# Substitutions in a minibinder against a RinA family regulator

The target is a RinA family phage transcriptional regulator from Actinomycetes.

Target sequence: MNDHPIWDYFDYRKAAIGVLQDYATQAVILQQGDGYANELKASLTSIGSPRFDGLPRGNNRHAGEARVCSILDNLDALKARNQKAQAYMDWFNPAWESLSDDDRLVLEVFFLDDLSAEDAAVKVAEHFYVERKTAFAKKQRALARFARLLFGRD

Starting binder: SEPMERMIQAMEMYAFLGRDVEEFREEVEETIEQAEEALEKMPEKTEEAEAELEEFKRKLLEVLKEAIEREEERARAAQ

Co-folded model of the target and the binder:
């Protein structure tokens, strides 16, 4: 259905580049999320007594309450973001696994191997025994196919 | 299908990964420009297409606001 026809005219390749650039760090962040949550929980423990709320003087219990609320808000935000990151991977992985081995290799070299565009093009050109211009063409086609898998599905 | 929601989710993850707030602002601006270009490519600009673009902008600016707030919190915690 074309309830949103404007998006038929959107170039999704830039969005797909962003998705690829974020992919490699998501697993690391999810694995490390327990550590960050533990740091926030430790901050609550140090604030847990009224004297550790950061209210050393006067009747400023609202400042201590604000700090505790800020820490709890951060823990809630972390949980929500970890849930979003998991949903992101559940969306990303089927699209990524549906790519051909050639398309996946091209995207890995250009976007995941931390290479300059020129170095990536040389590596792809050497791997496929093609010219550098053809390597950039392979990049664009692989990116278009991946973007369709990510954004063009019902 | 819901390409707007997918793009918003991708931008939320971009912001979550702790990228520089100025770089993220540039990404938001460029993404809005791409959506404006999509509207310009339509054979006929409908009120619904304009409303969808406005909603997209609003959601992206909210994500940017949250990224700014998170950066301020990190700066405060690092003192």
């Amino acid at each position: 259905m074309n309830d949103h026809p404007i998006w038929d005219y959107f170039d999704y390749r830039k969005a797909a580049i962003g998705v690829l650039q974020d992919y490699a760090t998501q697993a690391v962040i999810l694995q490390q999320g327990d550590g960050y949550a533990n740091e926030l929980k430790a901050s609550l423990t140090s604030i847990g007594s009224p004297r550790f709320d950061g209210l050393p003087r006067g009747n400023n219990r609202h400042a201590g309450e604000a700090r505790v609320c800020s820490i709890l808000d951060n823990l809630d935000a972390l949980k929500a973001r970890n849930q979003k990151a998991q949903a992101y991977m559940d969306w990303f992985n089927p699209a990524w696994e549906s790519l051909s081995d050639d398309d996946r290799l091209v995207l890995e070299v250009f976007f995941l191997d931390d290479l300059s565009a020129e170095d990536a093009a040389v590596k792809v050109a050497e791997h496929f025994y093609v010219e550098r211009k053809t390597a950039f063409a392979k990049k664009q086609r692989a990116l278009a196919r991946f973007a369709r898998l990510l954004f063009g599905r019902d | 299908s819901e390409p707007m929601e997918r793009m918003i989710q991708a931008m939320e993850m971009y912001a979550f990964l702790g990228r520089d707030v100025e770089e993220f602002r540039e990404e938001v601006e460029e993404t809005i420009e791409q959506a404006e270009e999509a509207l310009e490519k339509m054979p006929e600009k409908t009120e619904e297409a304009e409303a969808e673009l406005e909603e997209f902008k609003r959601k992206l600016l909210e994500v940017l606001k949250e990224a700014i707030e998170r950066e301020e919190e990190r700066a405060r915690a690092a003192q």

All structures and outcomes here are computed predictions, and none has been measured in an experiment.

Trial 1. E30M/A49V is predicted to bind far worse than the parent, the best design so far (here the starting binder). In helix 2, E30 forms a salt bridge with target K14 that uncharged methionine cannot make. In helix 3, A49 only grazes target I6, and valine adds bulk there. The variant has no reliable pose, so neither change can be singled out.

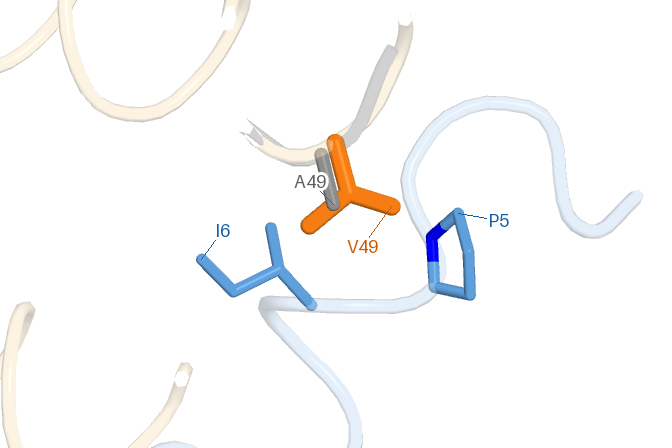
A49V near target P5 and I6, overlaid on the parent's pose, with the old side chain gray, the new one orange and target residues blue. Dashes in these pictures mark polar contacts in a single prediction; the discussion ignores those that don't recur across predictions.

Trial 2. Predicted binding worsens with M7F/F16K. Both sites are in helix 1, where M7 nestles among target W7, F10, Y12 and F151, and F16 rests against target R81. The new pose is uncertain, but a rigid ring may fit the aromatic cluster less well than flexible methionine, and lysine may be repelled by R81.

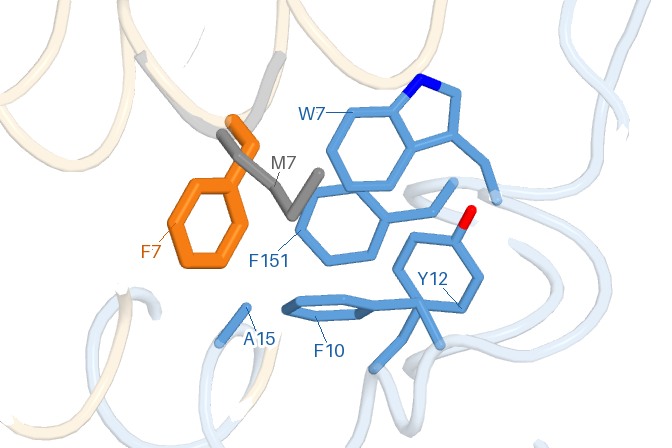
M7F among target W7, F10, Y12 and F151, overlaid on the parent's pose.

Trial 3. R19K/E30N is predicted to bind about as well as the parent, which stays. Loop residue R19 and helix 2 residue E30 form salt bridges with target D22 and K14, respectively, and neither replacement keeps a steady contact. Binder F16 gains contact with target A80. Both bridges appear dispensable in this background.

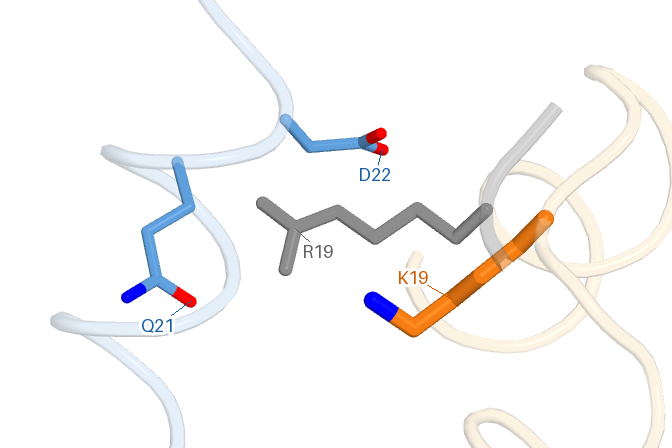
R19K beside target Q21 and D22.

Trial 4. The R6M/E52Y variant is predicted to bind worse. R6 in helix 1 lies against target W91 and F151, while E52 in helix 3 hydrogen bonds to target H4 and W7 and touches I6. Methionine shortens the first side chain and tyrosine enlarges the second, possibly disturbing those bonds, though the variant cannot be placed with confidence.

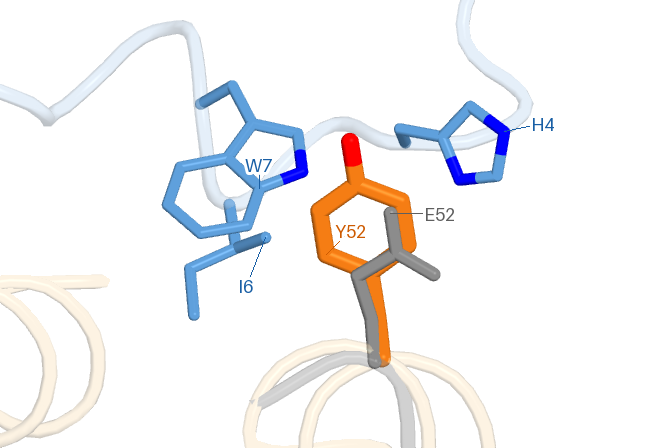
E52Y near target H4, I6 and W7, overlaid on the parent's pose.

Trial 5. With R6V/A38I, predicted binding is far worse, and no dependable pose emerges. Valine may be too short to reach target W91 and F151 as R6 does. A38 in helix 2 sits against target Y9 and F10, where branched isoleucine could crowd the rings.

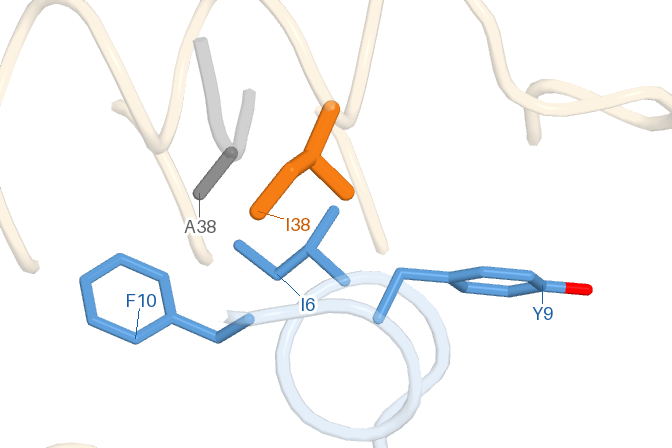
A38I beside target I6, Y9 and F10.

Trial 6. R6F/E52K is predicted to bind worse. Phenylalanine might suit R6's aromatic neighbours, target W91 and F151, but lysine cannot accept hydrogen bonds as E52 can at target H4 and W7. The pose is unresolved, and as in trial 4 the two positions share the suspicion.

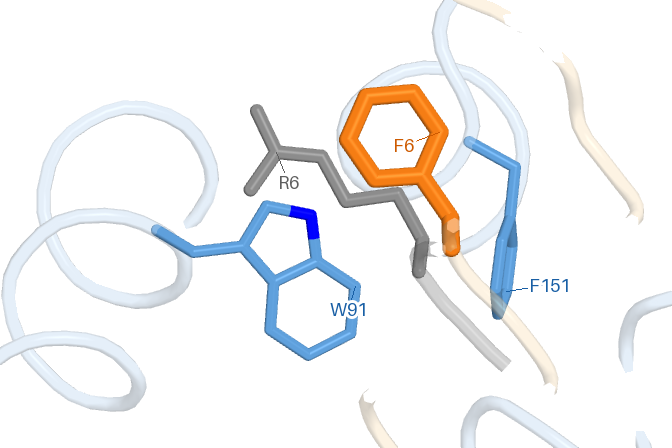
R6F beside target W91 and F151.

Trial 7. For M4R/M42L, the prediction is worse binding. M4 in helix 1 contacts target W7, and M42, in the loop after helix 2, covers target P5, I6 and Y9. Added charge or branching could upset these largely nonpolar contacts, but without a trustworthy pose the cause stays open.

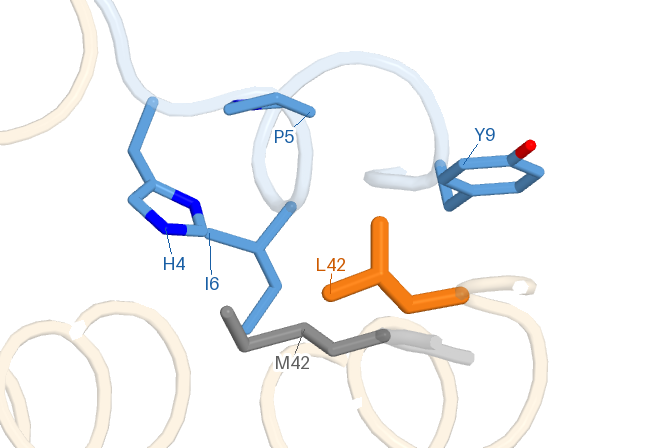
M42L near target H4, P5, I6 and Y9.

Trial 8. Y14W/E73P leaves predicted binding about the same and is not kept. In helix 1, Y14 brushes target D22, and tryptophan only skims target A15, G18, V19 and D22. Binder A10 and L17 gain contacts with target F151 and Y88, respectively, to no net benefit. Position 73 has no steady target contact either way, although proline generally risks disrupting a helix.

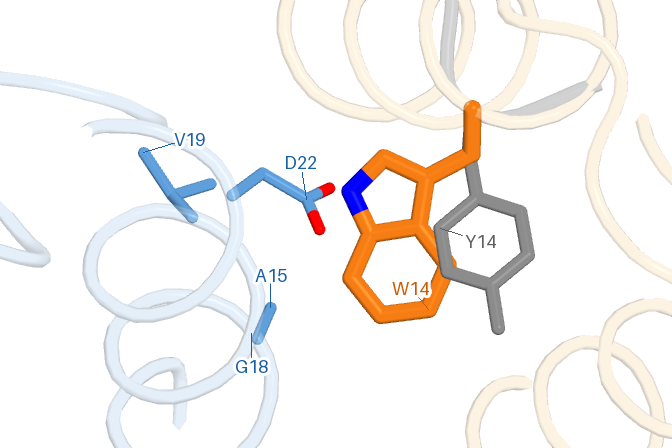
Y14W near target A15, G18, V19 and D22, with the parent overlaid on the new pose.

Trial 9. Y14A/Q34G is predicted to bind better and becomes the parent. A14 grazes target D22, as tyrosine does. Q34 in helix 2 leans on target F10 and K14, whereas glycine retains only a light touch on F10. These reduced contacts do not explain the gain, though less bulk may let the helices settle more comfortably.

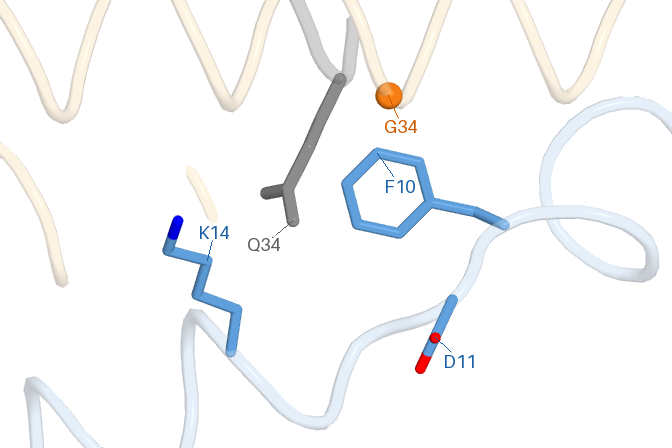
Q34G beside target F10, D11 and K14.

Trial 10. G34A makes no real difference to predicted binding. The added methyl group restores packing against target F10, which suggests that this contact counts for little. G34 stays.

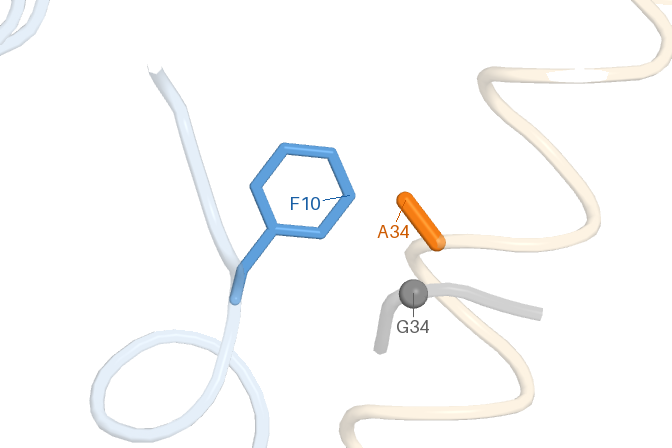
G34A beside target F10.

Trial 11. Predicted binding is essentially unchanged by K65R, and the parent stands. The swap preserves positive charge at a helix 3 position where neither residue steadily meets the target. Elsewhere, binder R6 gains a hydrogen bond to the backbone of target G152, without evident benefit.

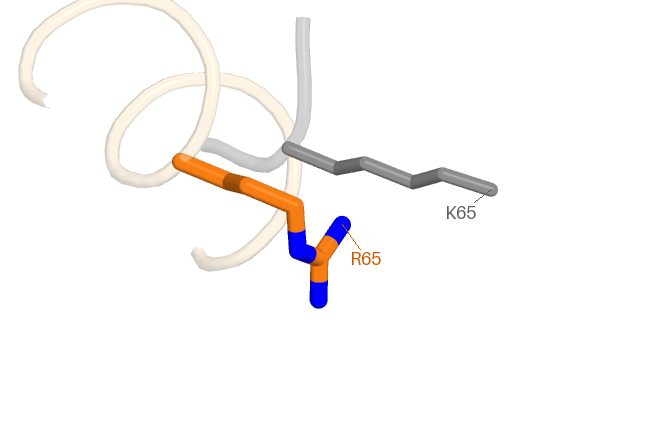
K65R, with no target residue close enough to draw.

Trial 12. F16E is predicted to bind better and is carried forward. In the parent, F16 lies against target K84. Glutamate hardly touches that lysine, but its negative charge plausibly suits the neighbourhood better than a hydrophobic ring. Binder Q9 also gains contact with target W91, while binder E27 comes close to the like charge of target D22.

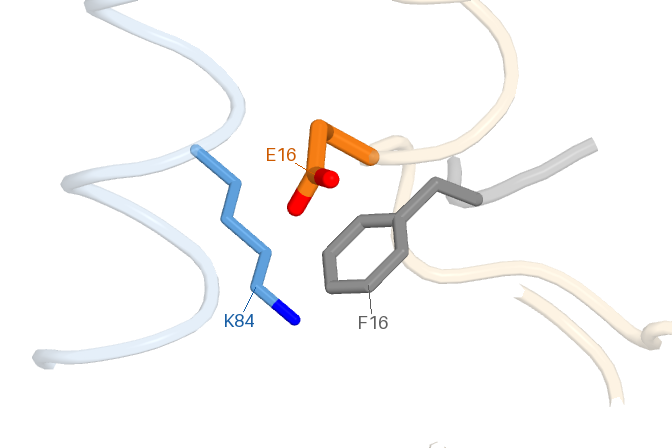
F16E beside target K84.

Trial 13. L17A/P43K gives far worse predicted binding, with no reliable placement on the target. Both are loop positions: L17 spans target D22, Q26 and Y88, and P43 rests on target Y9. Alanine removes most of the leucine's packing surface, and lysine gives up proline's rigidity. Either could account for the loss.

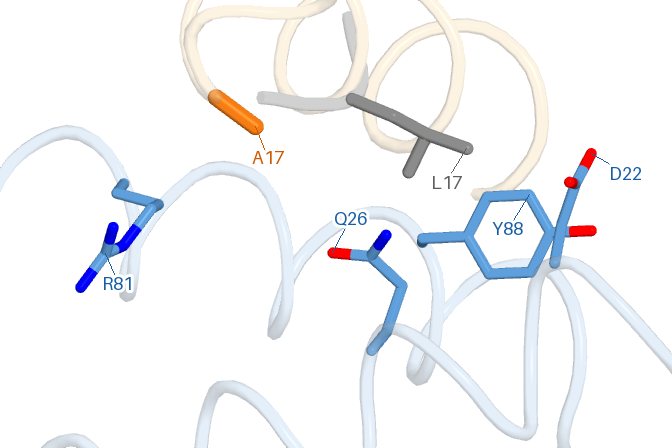
L17A near target D22, Q26, R81 and Y88, overlaid on the parent's pose.

Trial 14. P3E/M42L is predicted to bind far worse. In helix 1, E3 keeps proline's contacts with target W7 and R153 and adds a salt bridge to R153, but loses target Y12. L42 still meets target P5, I6 and Y9. Binder A38 gains target I6, binder A35 loses target W7, and binder R6 loses its hydrogen bond to the backbone of target L149. A shifted fit may outweigh the new bridge.

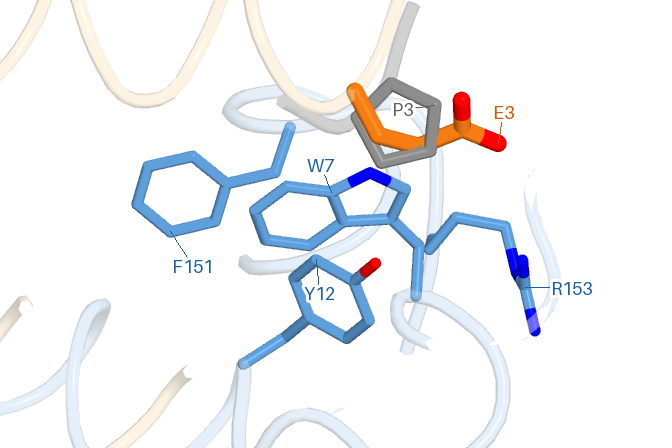
P3E among target W7, Y12, F151 and R153.

Trial 15. On its own, A38L makes predicted binding far worse. Leucine keeps alanine's contacts with target Y9 and F10 and reaches I6, but nearby binder A35 loses target W7 and F10. Binder E27 also moves away from target D22. The larger side chain seems to prop helix 2 off the surface, a reading that also fits isoleucine in trial 5.

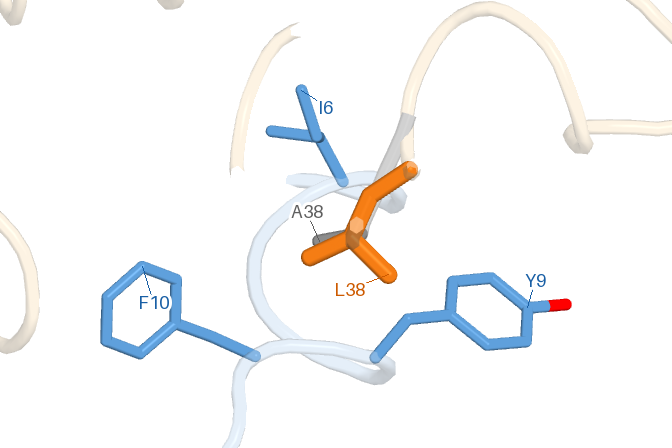
A38L against target I6, Y9 and F10.

Trial 16. The E16Q/M42V variant is predicted to bind far worse, and its pose is uncertain. Glutamine removes the negative charge near target K84, while short, branched valine may fail to span target P5, I6 and Y9 as methionine does. Their effects cannot be separated.

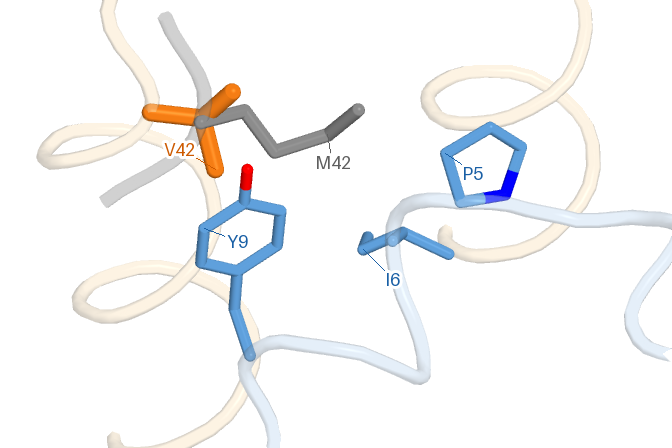
M42V near target P5, I6 and Y9, overlaid on the parent's pose.

Trial 17. With A10Y/A49N, the binder is predicted to bind better, and both substitutions join the parent. In helix 1, A10 contacts only target W91. Tyrosine fits against target V19, Y88, W91 and F151, and hydrogen bonds to target D22 and the backbone of G18 and V19. N49 grazes target P5 as well as the I6 that alanine brushes. The backbone of binder L17 gains a hydrogen bond to target Q26, while binder R6, Q9 and M13 lose contacts with target L149, W91 and A87, respectively. Tyrosine's ring and hydroxyl are the likelier source of the gain, though no variant isolates Y10.

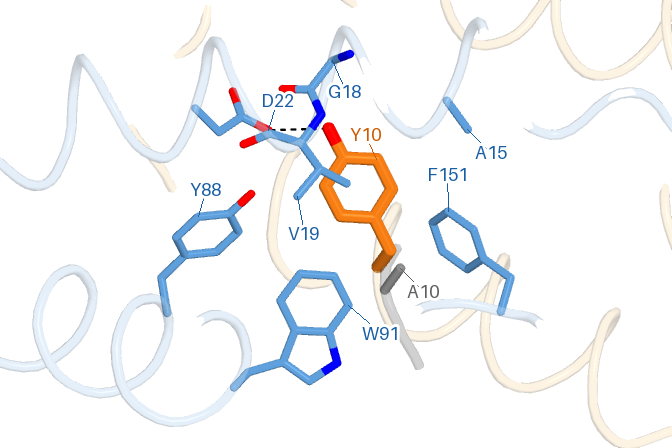
A10Y among target G18, V19, D22, Y88, W91 and F151.

Trial 18. E2S/M4R is predicted to bind much like the parent and is not kept. Serine removes a helix 1 negative charge near target D154 and makes no steady contact. R4 lies against target W7 as methionine does. This tolerance hints that M42L is the costlier change in trial 7, although the background differs and E2S could mask a loss.

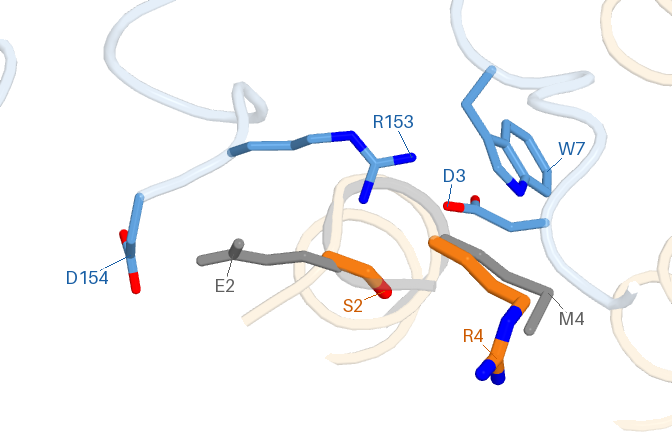
E2S/M4R near target D3, W7, R153 and D154.

The best design comes from trial 17 and carries A10Y/Y14A/F16E/Q34G/A49N. It is predicted to bind far better than the starting binder, with a confidently modelled interface.

Final binder: SEPMERMIQYMEMAAELGRDVEEFREEVEETIEGAEEALEKMPEKTEENEAELEEFKRKLLEVLKEAIEREEERARAAQ

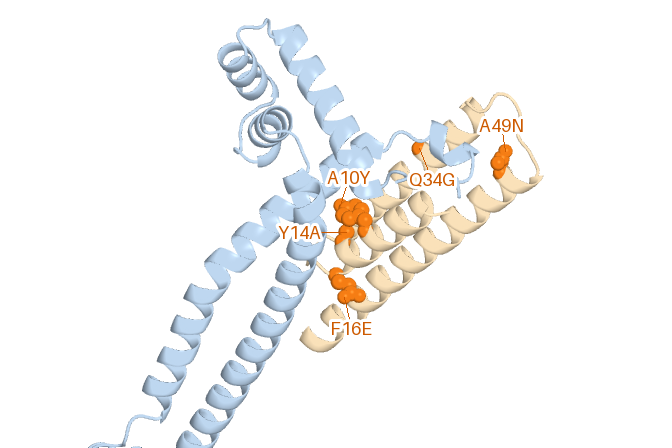
The final complex, with the target pale blue, the binder pale orange and side chains that differ from the start as orange spheres.

The predictions favor a binder that covers the target's aromatic surface closely, with polar partners around it. In helix 1, P3, M4 and M7 together cover target W7, F10, Y12 and F151, and position 4 appears to accept arginine too. Tyrosine at binder position 10 suits the site lined by target V19, Y88 and W91, offering both a ring and hydrogen bonding. Long, basic R6 reaches target F151, G152 and D154. An acid is favored over phenylalanine at position 16, where the final design forms a salt bridge with target K84, and neighbouring L17 supplies hydrophobic bulk against target Y88.

Along target H4 to F10, the predictions favor small binder residues at 35 and 38, methionine at 42, proline at 43 and a hydrogen-bonding glutamate at 52. Support for most of these positions comes from paired substitutions or contacts alone. The clearest thing to avoid is bulk at 38. Branched residues at 42 are also suspect, since every variant carrying one is predicted to bind worse. An extra contact or salt bridge appears to be worth little if it disturbs the surrounding fit.